How can a small protein grip a surface where greasy side chains lie among polar and charged ones? This site on a DUF1330 domain-containing protein from Pseudomonadota poses that problem: methionines, valine, proline and alanines share it with glutamine, aspartate and arginines.

Target: MTAFFVSRIKVKDPAKMQDYAAATGPTIAGHKGALVLRGRAVQTLIGEDAGLHMTSVVQFPDIEALTAWFNSPEYQQHAGLRDEAGDMQFVVYQDPSA

Starting minibinder, 85 residues: GLTMPEHIKEFVEKFFKDKAKIEVKIDGDTVTVTSDDKDEERMDDLFEDLKLELLFEVMEIDKDLNDHFRFKEEDGKLKVTLKKV

A model of the two together, with the target as the first chain:
């Protein structure tokens, strides 16, 4: 069963956001992950507007690979940069059809 | 095709169309945006909006995120420096 996370991101520092993306991209690939899409927020159709700017969808072969990536030292060393770059929520999903 | 500084210059000119009179100068890997607008608070807000828009524009052009940018603001100028890390 493939696994993926969907991020909800409010950008605080655009330059640090680029630094974070550049630093963490190789860590995703190193755990067999891949960016599926990146989107910019346009409007909120239903619910409260959280002032979000960005989303990313990142897919891994399974939830074990995704969890190993997130808990890895090579990713976690960038947690401080992540928090300076933006306010982020990552929600993990599984695709039962895959 | 266009270099990344040339893409940034074109985007900045489009961003400020109908918003403010600005000048854009390229010097190597640095793009400098200058405004004569005396409303400093409004220009500071526009520069903050521009930084966010540049994040998206650069990510669309350089999907591998090979170019990094740094911002420096001083005296009504915004300098965007491209530096590969």
């Amino acid at each position: 069963m493939t696994a993926f996370f969907v991020s909800r991101i409010k950008v605080k520092d655009p330059a640090k956001m680029q630094d974070y993306a550049a630093a963490t991209g190789p860590t995703i690939a190193g755990h067999k992950g891949a960016l599926v899409l990146r989107g910019r927020a346009v409007q909120t159709l239903i619910g409260e507007d959280a002032g979000l700017h960005m989303t990313s969808v990142v897919q891994f072969p399974d939830i074990e690979a995704l969890t190993a990536w997130f808990n890895s030292p090579e990713y976690q060393q960038h947690a401080g940069l992540r928090d300076e770059a933006g306010d982020m929520q990552f929600v993990v999903y599984q695709d039962p059809s895959a | 095709g266009l270099t990344m500084p040339e893409h940034i210059k074109e985007f900045v000119e489009k961003f400020f169309k109908d918003k403010a009179k600005i000048e854009v100068k390229i010097d190597g890997d640095t793009v400098t945006v200058t405004s004569d607008d005396k409303d400093e608070e409004r220009m500071d807000d526009l520069f903050e909006d521009l930084k966010l828009e540049l994040l998206f524009e650069v990510m669309e052009i350089d999907k591998d995120l090979n170019d990094h940018f740094r911002f420096k603001e001083e005296d009504g100028k915004l300098k965007v420096t491209l530096k590969k890390v």

The binder meets the site with helix 2, strand 3 and the loop between them. All structures and binding outcomes here come from computed models of the complex and assessment of their interfaces, not from measurement.

## Variant 1: Phe56Glu

Q: Binder Phe56, in helix 2, rests against target Arg40, His53 and Met54. What does Phe56Glu do?

A: It is predicted to impair binding. The variant cannot be placed reliably on the target. Glutamate could in principle pair with arginine, but probably cannot replace the ring's broad nonpolar surface.

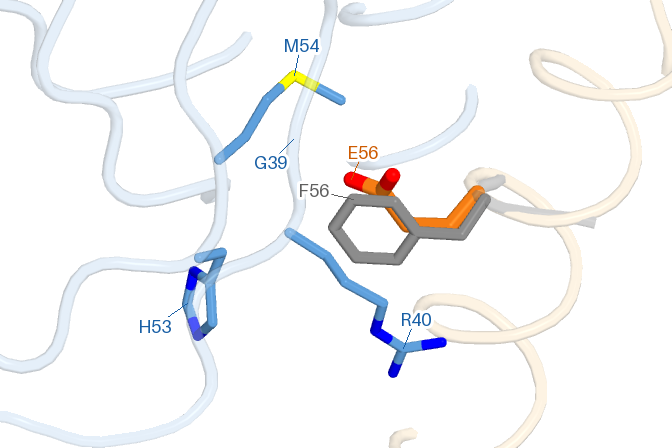
Phe56Glu laid onto the earlier design's pose, with the old side chain gray, the new one orange, and target Gly39, Arg40, His53 and Met54 blue. These views use one predicted model apiece and draw its polar contacts as dashes; the discussion ignores those that don't recur across predictions.

## Variant 2: Leu55Asp

Q: Binder Leu55, also in helix 2, nestles among target Val11, Pro14, Met17, Gln18 and Met54. How does Leu55Asp fare?

A: It is a poorer predicted binder than the start. Its docking is uncertain, plausibly because a carboxylate is costly to strip of water in such greasy surroundings.

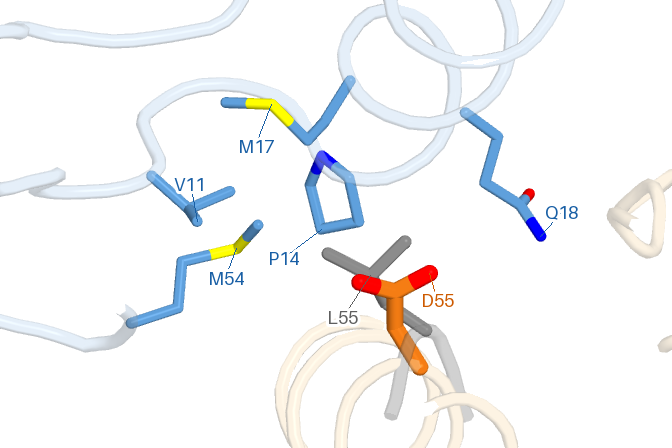
Leu55Asp with target Val11, Pro14, Met17, Gln18 and Met54.

## Variant 3: Asp67Phe

Q: In strand 3, binder Asp67 hydrogen-bonds through its backbone to target Gln18. What follows from Asp67Phe?

A: The edit is computed to be favorable and joins the running best. The backbone bond persists, and binder Met59 now reaches target Gln18. The ring gains no target contact of its own, so the benefit may be indirect.

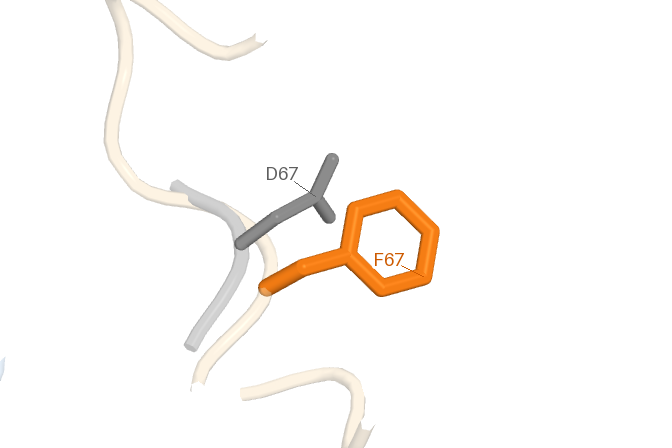
Asp67Phe, with no target residue near enough to draw.

## Variant 4: Leu65Phe

Q: Binder Leu65, in the loop, lies against target Ala21 and Ala22. What is the effect of Leu65Phe?

A: The modelled interaction gets stronger, and the edit is kept. Phe65 retains both alanines and extends to target Gln18, which binder Met59 no longer touches. The larger, flatter side chain probably covers this target helix more fully.

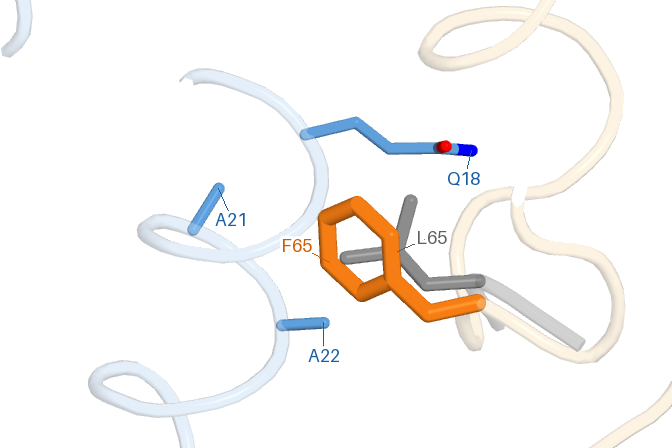
Leu65Phe beside target Gln18, Ala21 and Ala22.

## Variant 5: Phe69Met

Q: Binder Phe69, in strand 3, contacts target Pro14, Ala15 and Gln18, and its backbone hydrogen-bonds to that glutamine. How does Phe69Met compare?

A: It is a predicted gain and is carried forward. Met69 keeps the packing and backbone bond with target Gln18 but loses Pro14 and Ala15. The contacts alone do not explain the gain; perhaps flexible methionine fits with less strain.

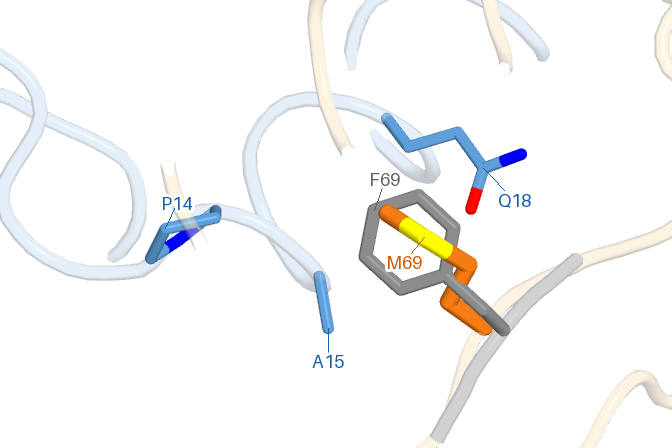
Phe69Met with target Pro14, Ala15 and Gln18.

## Variant 6: Phe56Glu

Q: The running best now carries Leu65Phe + Asp67Phe + Phe69Met, and its Phe56 touches target Arg40 and Met54. What does Phe56Glu do in this setting?

A: It brings a large predicted loss. Glu56 touches the same residues without forming a salt bridge, while binder Phe71 picks up target Pro14. A charged group is apparently a poor substitute for a ring against methionine.

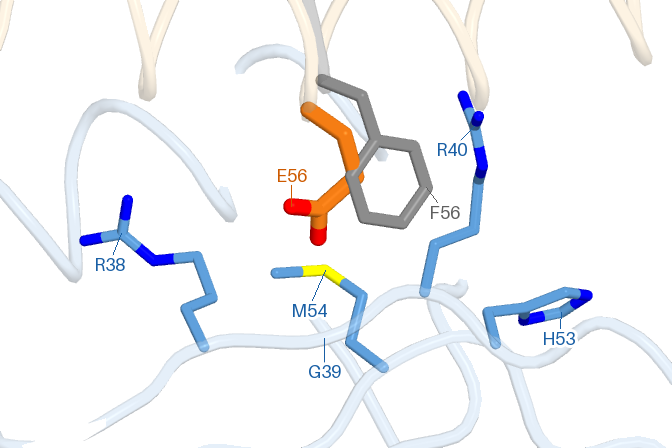
Phe56Glu with target Arg38, Gly39, Arg40, His53 and Met54.

## Variant 7: Met69Ala

Q: Binder Met69 engages target Gln18 through both side chain and backbone. What happens with Met69Ala?

A: The modelled interaction gets much weaker. The backbone bond survives and binder Phe71 gains target Pro14, but position 69 loses its packing against Gln18. Alanine is probably too short to fill the space.

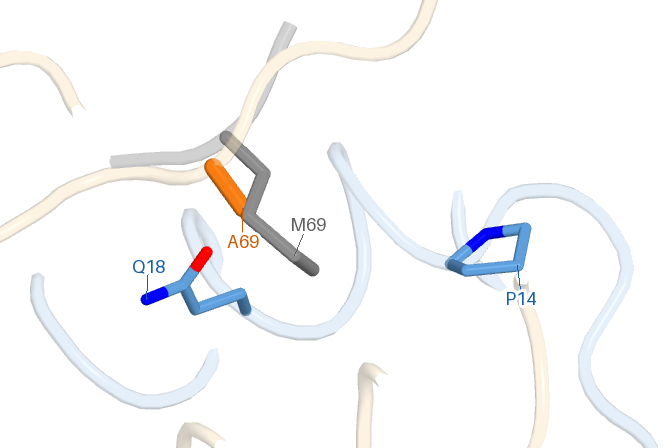
Met69Ala near target Pro14 and Gln18.

## Variant 8: Leu55Lys

Q: Binder Leu55 still sits among target Val11, Pro14, Met17, Gln18 and Met54. What does Leu55Lys bring?

A: It is computed to be strongly unfavorable. No dependable bound arrangement emerges. Despite its hydrocarbon stem, lysine ends in a charge, which this patch seems to resist whatever the sign.

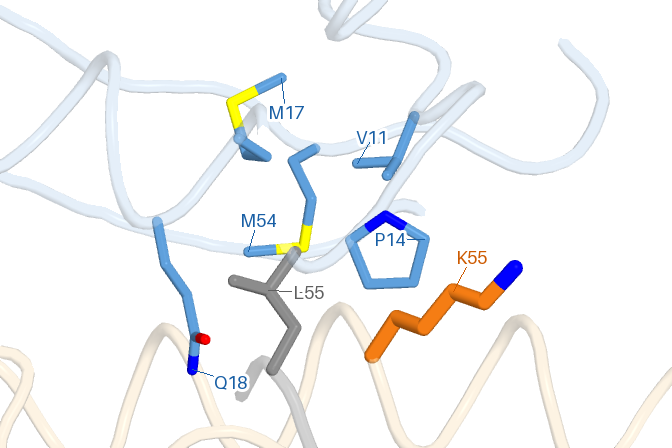
Leu55Lys among target Val11, Pro14, Met17, Gln18 and Met54.

## Variant 9: Leu55Asp

Q: With binder Leu55 in that same patch, how does the running best respond to Leu55Asp?

A: It becomes a far poorer predicted binder, so leucine stays. Placement is again uncertain, suggesting that the loop and strand edits cannot compensate for losing this hydrophobic anchor.

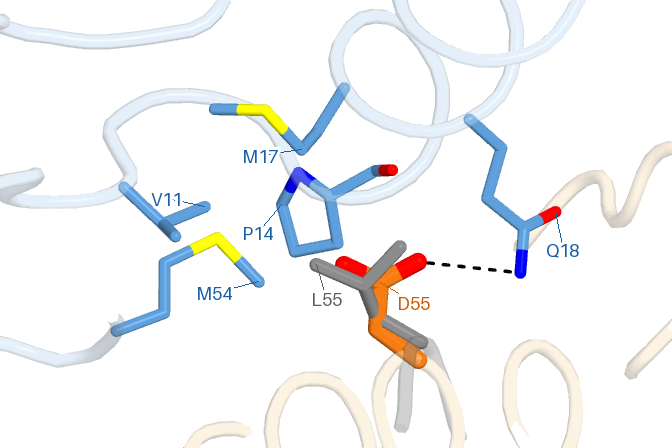
Leu55Asp shown against target Val11, Pro14, Met17, Gln18 and Met54.

## Variant 10: Met69Arg

Q: Binder Met69 lies against target Gln18 and bonds to it through the backbone. What comes of Met69Arg, which supplies another long side chain?

A: It is predicted to impair binding severely. The model settles on no trustworthy complex. Taken with alanine, this suggests that the position needs nonpolar character as well as reach.

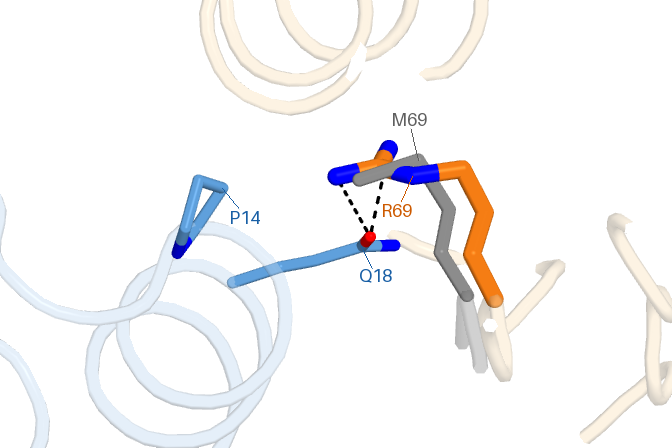
Met69Arg near target Pro14 and Gln18.

## Variant 11: His68Arg

Q: Binder His68, in strand 3, hydrogen-bonds to target Asp19. How does His68Arg fare?

A: The variant is a better predicted binder and becomes the running best. Arg68 only grazes target Gln18, Asp19 and Ala22, so direct contacts do not account for the result. Longer-range attraction to the aspartate is one possibility.

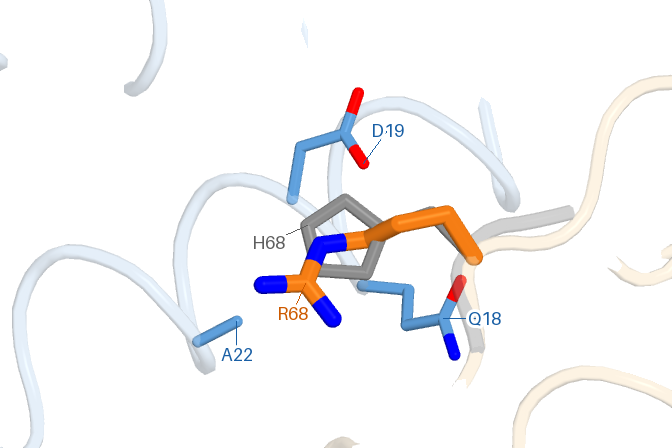
His68Arg with target Gln18, Asp19 and Ala22.

## Variant 12: Arg70Asn

Q: Further along strand 3, binder Arg70 forms a salt bridge with target Asp19. What does Arg70Asn do?

A: The predicted loss is large. Asn70 has no lasting hold on the target, and binder Met59 loses contact with target Met54. Binder Arg68 takes over the bridge to Asp19, but apparently cannot make up the difference.

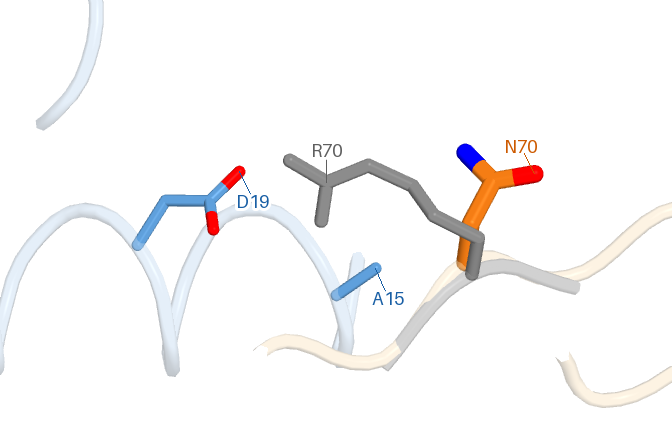
Arg70Asn beside target Ala15 and Asp19.

## Variant 13: Val58Asn

Q: Binder Val58, in helix 2, just brushes target Gln18. What is expected of Val58Asn?

A: The edit is computed to be highly unfavorable. Asn58 brushes the same residue, and binder Arg68 gains a salt bridge to target Asp19, leaving the loss unexplained by contacts. Polar asparagine, a poor helix former, may disturb the binder's own structure.

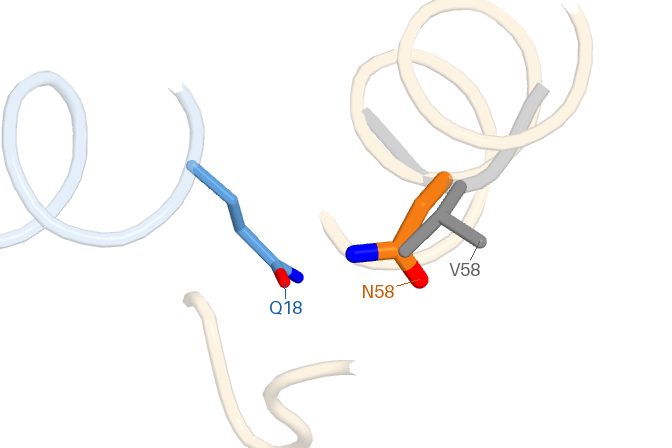
Val58Asn near target Gln18.

## Variant 14: Gly1Ser

Q: Gly1, at the binder's amino terminus, makes no persistent contact with the target. What follows from Gly1Ser?

A: Predicted binding is essentially unchanged, and glycine stays. Serine also finds no partner on the target, which probably explains the indifference.

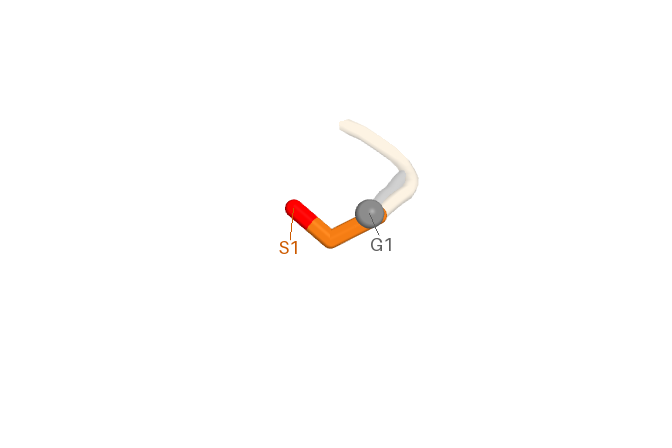
Gly1Ser, with no target residue close enough to show.

## Variant 15: Leu52Ile

Q: Binder Leu52, in helix 2, leans on target Val11 and His53. How does Leu52Ile compare?

A: It is computed to be about neutral and is not kept. Ile52 holds target His53 but loses Val11. Similar size and greasiness seem to suffice here.

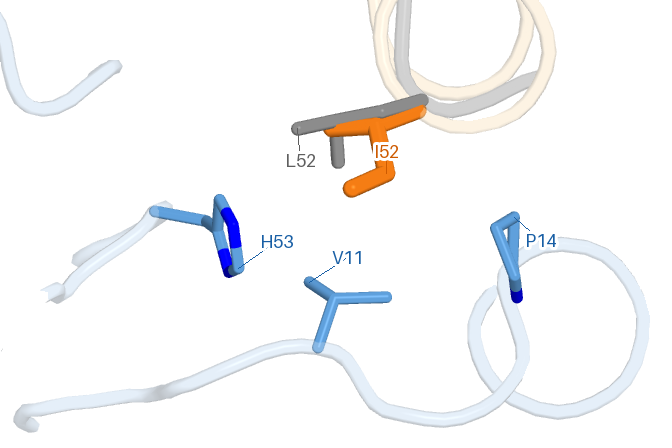
Leu52Ile with target Val11, Pro14 and His53.

## Variant 16: Phe65Tyr

Q: Binder Phe65 covers target Gln18, Ala21 and Ala22. What is the effect of Phe65Tyr?

A: The modelled interaction stays about as strong, and phenylalanine remains. Tyr65 keeps those contacts and adds a hydrogen bond to target Arg38. That bond may only repay the cost of taking the hydroxyl out of water.

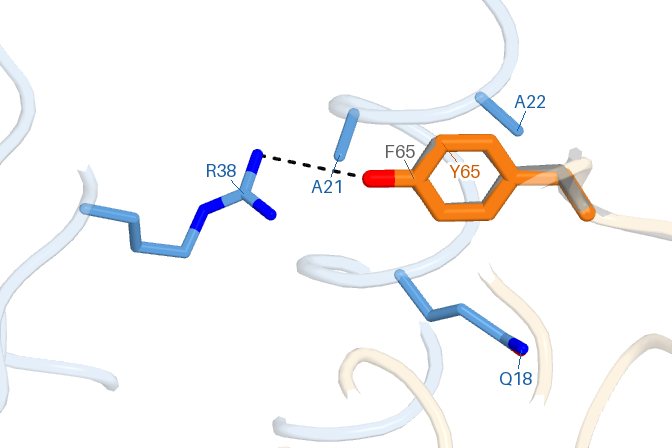
Phe65Tyr with target Gln18, Ala21, Ala22 and Arg38.

## What this target wants

The overall best design carries Leu65Phe + Asp67Phe + His68Arg + Phe69Met. It is a far better predicted binder than the start, with a confidently modelled interface.

Final sequence: GLTMPEHIKEFVEKFFKDKAKIEVKIDGDTVTVTSDDKDEERMDDLFEDLKLELLFEVMEIDKDFNFRMRFKEEDGKLKVTLKKV

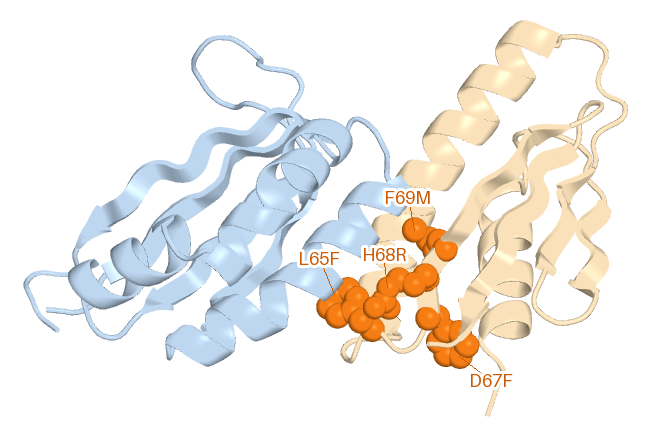
The whole final complex, with the target pale blue, the binder pale orange, and side chains that differ from the start as orange spheres.

On the binder's helix 2, the predictions favor a hydrophobic center: leucine at 55 in the patch around target Val11, Pro14, Met17 and Met54, and phenylalanine at 56 against target Arg40 and Met54. Either leucine or isoleucine serves at 52. Binder Lys51, Met59 and Phe71 add packing and Glu53 pairs with target Arg40, though no variant tests their importance.

In the binder's loop and strand 3, the predictions favor an aromatic ring at 65, methionine at 69, and arginine at 70 to pair with target Asp19. The backbones of 67 and 69 hydrogen-bond to target Gln18. Phenylalanine at 67 and arginine at 68 are also preferred, for less clear reasons.

The models argue against either charge at binder position 55, glutamate at 56, a very small or positively charged side chain at 69, and asparagine at 58 or 70.